User: The target is the mycobacterial lipoprotein LpqH: MRFRPSALAVAAAAVVSGCGLTGSTPTEPSAQSGEVTVDGTTVETQSVECTRQEWTLLIDASAKPGRAEVFLELGGAQPIVRTVNIQNINDLNGVAGGDNGKAEATNDGSIYTISGTVVGSDPGNPGQSRTMPFEIKAPC

The starting design is a 68-residue minibinder: HHHHHHSESLIKFIIKRLRFLGNIISNILRISHDDDDDDDDDDDDDDRRFAIKIANIFLKVILRQLKQ

Where does it sit?

Model: Its two helices lie across the target's strands and adjoining loops. On the first, F20 covers target L58, I59, D60 and E69, while N23 and N27 hydrogen-bond to target E69 and N85. On the second, F50, I54, I57 and F58 meet a surface including target F71, T83 and V95. All structures and mutation effects here are inferred from computation, not measured.

User: Taking the best design so far as the template, what does N23Q/R30S/F50L/I54H do?

Model: Predicted affinity falls sharply, and the binder has no reliable placement. Binder N23's bond to target E69 and the nonpolar contacts of binder F50 and I54 are all at stake, so no single mutation can be blamed.

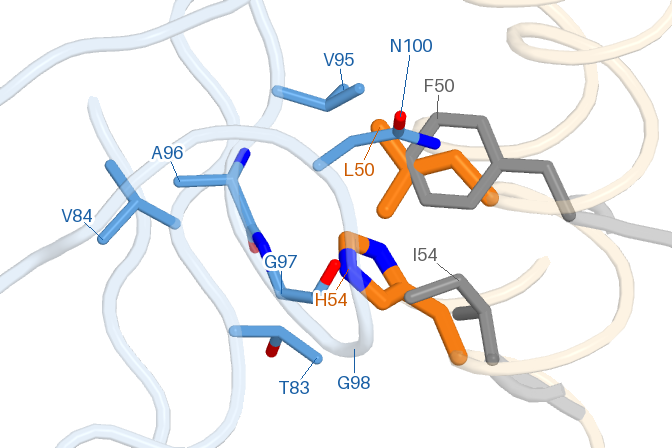
I54H and F50L near target T83, V95 and G97, with old side chains gray, new ones orange and target residues blue. Throughout, dashed lines are the polar contacts of just the one model drawn; the text goes by what most predictions agree on, which may be fewer bonds.

User: What about F20Q/I31L/F58Y/K60T?

Model: The modelled interaction gets weaker. Binder Q20 gives up target I59 and D60, and L31 gives up target G94. Binder Y58 adds a hydrogen bond to target T83, but the lost coverage may outweigh it.

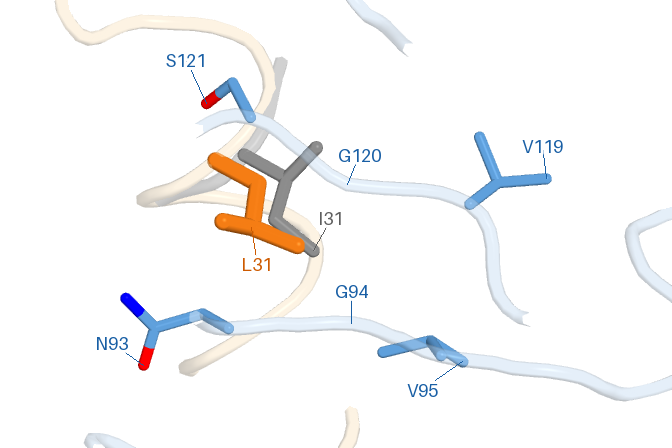
I31L beside target N93, G94 and G120.

User: And K16D/F20R/I28A/I31K?

Model: Predicted affinity drops steeply, leaving the binding geometry uncertain. Binder K16 forms a salt bridge with target E49, which aspartate would probably repel. The other mutations shrink or charge hydrophobic side chains that touch the target.

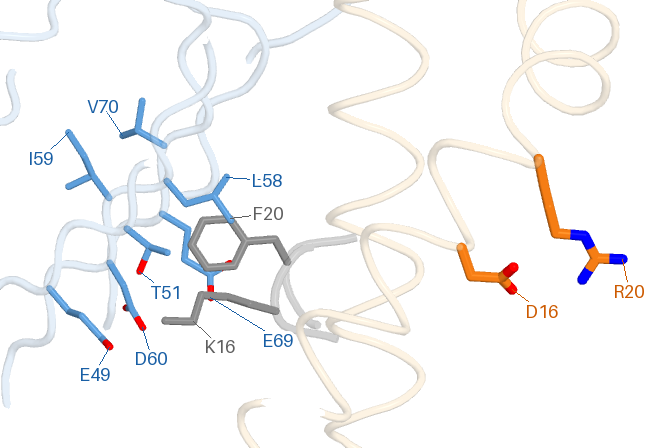
F20R and K16D, overlaid on the template's pose, near target E49, L58 and E69.

User: How does H6Q/K53E fare?

Model: Predicted affinity holds steady, and the template stays. Binder position 6 has no lasting target contact. Binder E53 trades a salt bridge with target D99 for a hydrogen bond to its backbone and contact with G98, perhaps offsetting the nearby like charges.

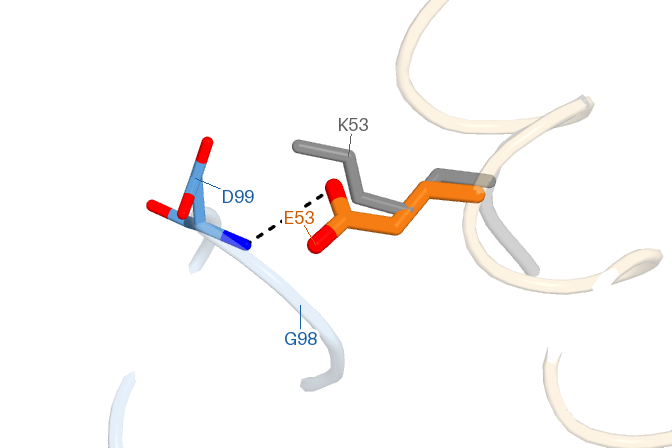
K53E beside target G98 and D99.

User: What happens with N23G/R30K/I54L/I57A?

Model: The modelled interaction becomes much weaker, with no dependable docking. Glycine removes the binder side chain that bonds to target E69 and may loosen the helix. Alanine at binder 57 probably cannot reach target F71 and R82 as isoleucine does.

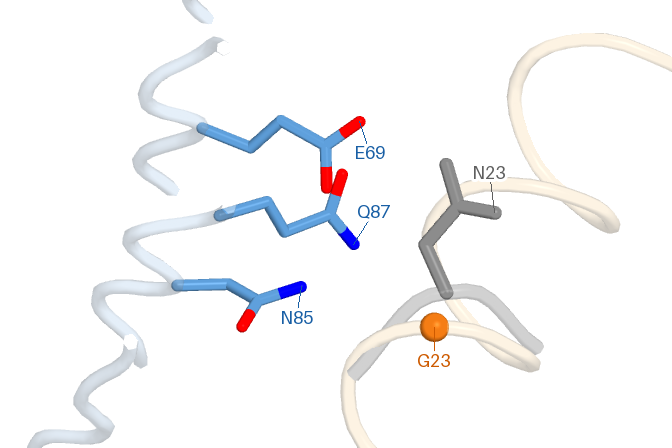
N23G near target E69, N85 and Q87.

User: And I28L/D35M/F58Y/V61E?

Model: Predicted affinity rises, making this the template. Binder M35 reaches target G127, Q128 and S129, where aspartate had no steady contact. Binder Y58 and E61 add hydrogen bonds to target T83 and T56 while still touching F71, although E61 lies near the like-charged target E73. Binder L28 keeps target V95. Any of these could contribute.

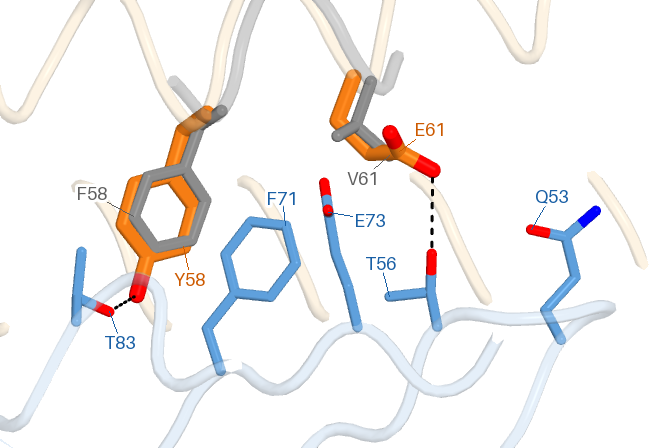
V61E and F58Y near target T56, F71, E73 and T83.

User: What does N23T/I24K/F50M/I54R do?

Model: It makes the modelled interaction far weaker, and the placement becomes unreliable. Binder I24 and I54 lie against target T83, V95 and G97, where burying positive charges is probably costly. Binder N23 and F50 change too, so the cause is unresolved.

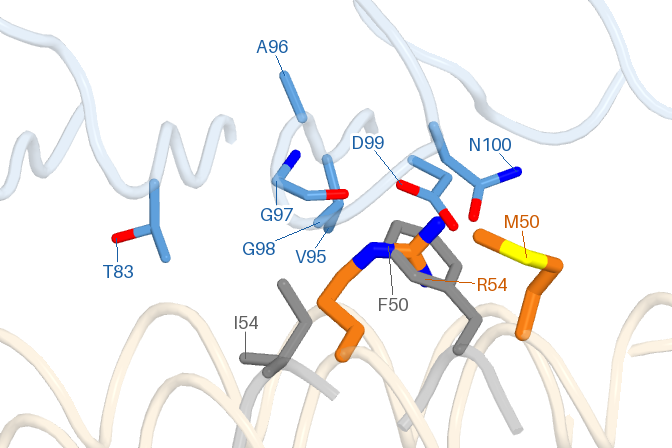
F50M and I54R, overlaid on the template's pose, near target T83, V95 and G97.

User: How about F20N/N23Q?

Model: Predicted affinity falls a long way. Binder N20 bonds to target E69 but leaves L58, I59 and D60, while binder Q23 switches from target E69 to R67. The binder shifts, and its I24 loses target T83 and V95, suggesting that the original pair holds this helix in position.

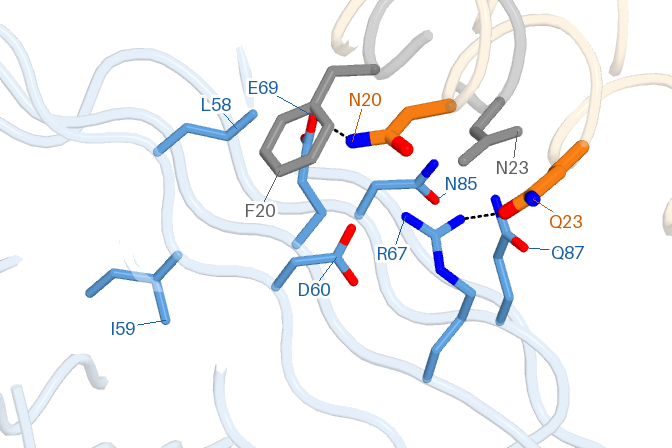
F20N and N23Q near target L58, R67 and E69.

User: And I24L/D37E?

Model: The modelled interaction weakens. Binder L24 keeps the same partners, and E37 rests against target P126. However, binder F20 moves from target I59 and D60 toward V70, F71 and T83. Leucine's different branching may disturb its neighbor, though this trial doesn't isolate it.

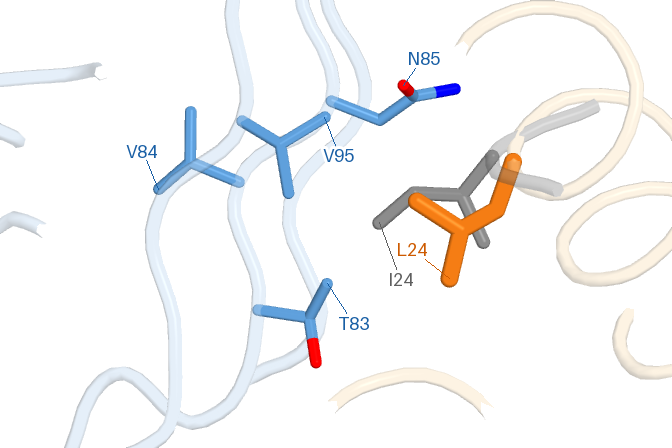
I24L beside target T83, N85 and V95.

User: What does N23S do alone?

Model: Predicted affinity falls. Serine hydrogen-bonds to target E69, N85 and Q87, but loses asparagine's close packing against E69. Fit may matter more here than additional hydrogen bonds.

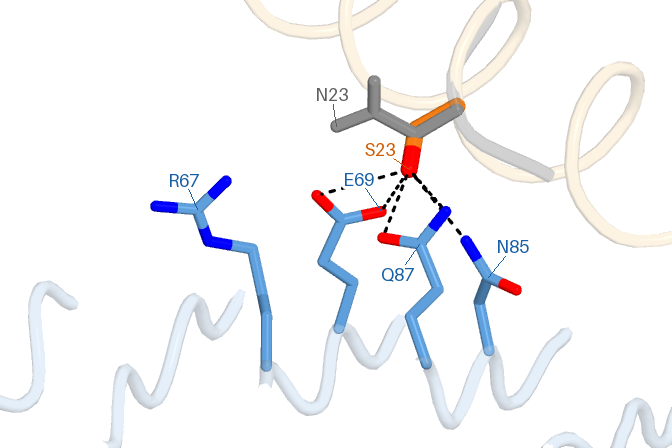
N23S among target E69, N85 and Q87.

User: What about F13D/F50K?

Model: Predicted affinity plunges, and no trustworthy arrangement emerges. Binder F13 covers target T51, R52 and Q53, and binder F50 covers target V95, G97 and N100. Charged replacements plausibly suit these spots poorly, though either mutation could dominate.

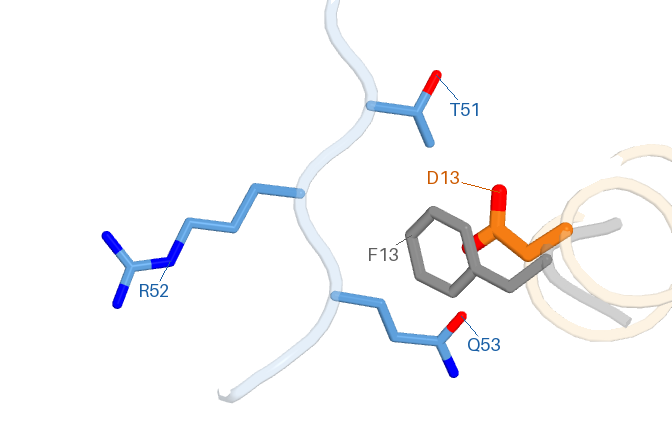
F13D near target T51, R52 and Q53.

User: And N23H/Y58S?

Model: The modelled interaction is much weaker. Binder H23 keeps target E69 and adds R67, but S58 only grazes target T83 and loses F71. Neighboring binder I57 also loses its contacts, so removing the ring may undermine the second helix's seating.

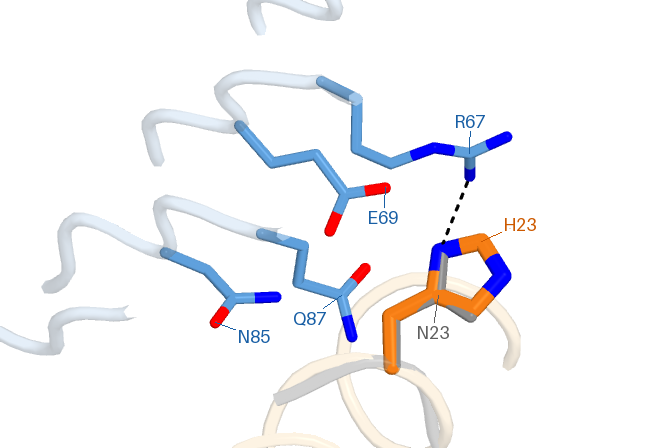
N23H beside target R67 and E69.

User: How does D47F/K53E fare?

Model: The modelled interaction gets stronger, and both mutations enter the template. Binder E53 again swaps its salt bridge for contact with target G98 and the D99 backbone. That swap accompanied no change earlier, which hints at D47F, but F47 only brushes target V119. The contacts don't explain the gain well.

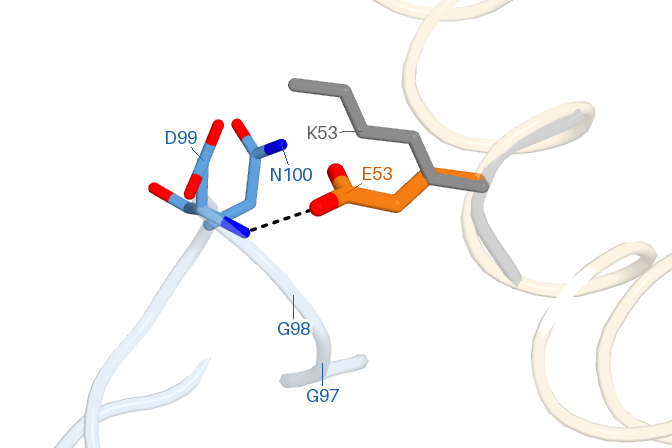
K53E beside target G98 and D99.

User: And R17L?

Model: Predicted affinity rises, so L17 joins the template. The binder exchanges arginine's hydrogen bond to target T56 for leucine's contact with target L58. Pairing nonpolar side chains probably shields this patch from water better.

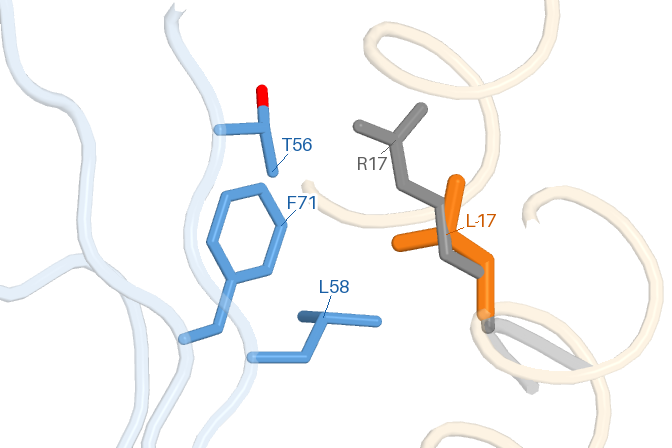
R17L near target T56, L58 and F71.

User: What happens with F13Q/K16T?

Model: The modelled interaction is about as strong, and the template is unchanged. Binder Q13 retains much of the ring's footprint and bonds to the target T56 backbone. Binder T16 loses the salt bridge to target E49, but binder R19 forms one with target D60, possibly compensating.

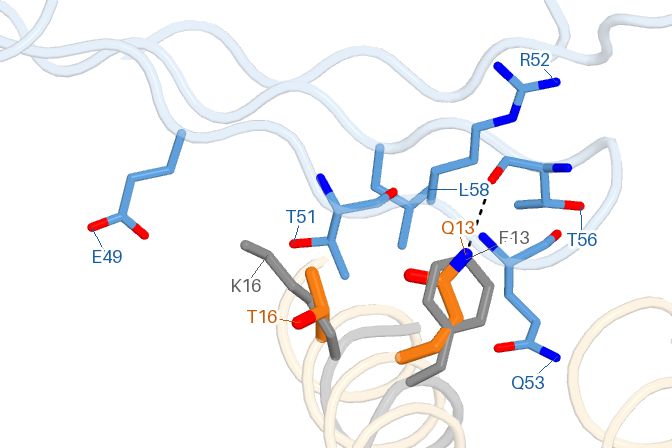
F13Q and K16T near target E49, T51, T56 and L58.

User: And R19E/D40N?

Model: Predicted affinity is essentially unchanged, so neither is kept. Neither binder position touches the target steadily, before or after. Binder K16 loses target T51 but gains a salt bridge with D60.

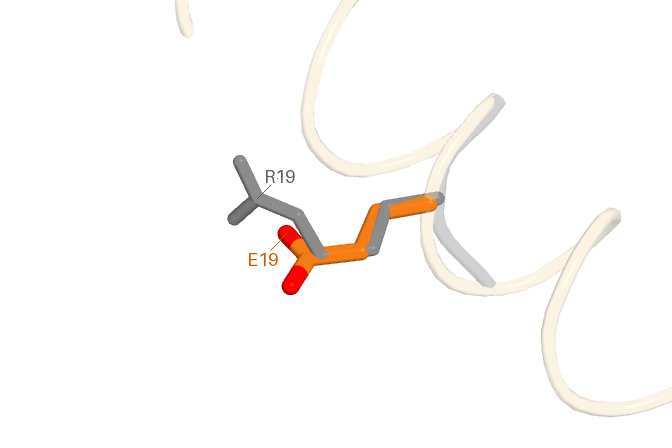
R19E, with no target residue close enough to draw.

User: Which design is best overall?

Model: It carries R17L/I28L/D35M/D47F/K53E/F58Y/V61E, with a confidently modelled interface and far higher predicted affinity than the start: HHHHHHSESLIKFIIKLLRFLGNIISNLLRISHDMDDDDDDDDDDDFRRFAIEIANIYLKEILRQLKQ

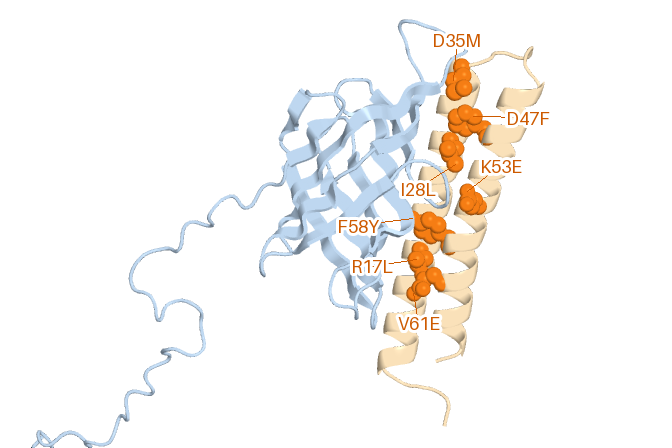
The final complex, with the target pale blue, the binder pale orange and changed side chains as orange spheres.

User: What does this target want from a binder?

Model: On the binder's first helix, the predictions favor leucine at 17 and phenylalanine at 20 over target L58, asparagine at 23 against target E69, and isoleucine at 24 by target V95. Binder N27 bonds to target N85, though it is never varied, and hydrophobic L28, I31 and M35 extend the interface toward the target's loops.

On the second helix, they favor hydrophobic F50, I54 and I57, with Y58 meeting target F71 and bonding to T83, and E61 bonding to target T56. Evidence for these comes from combined mutations. Binder positions 13, 16 and 53 appear more tolerant, and a salt bridge at 16 or 53 seems dispensable.

The predictions argue against replacing binder N23, putting polar residues at 20, shrinking 57 or 58, or introducing charge at 24, 50 or 54. Extra hydrogen bonds are not predicted to make up reliably for lost packing.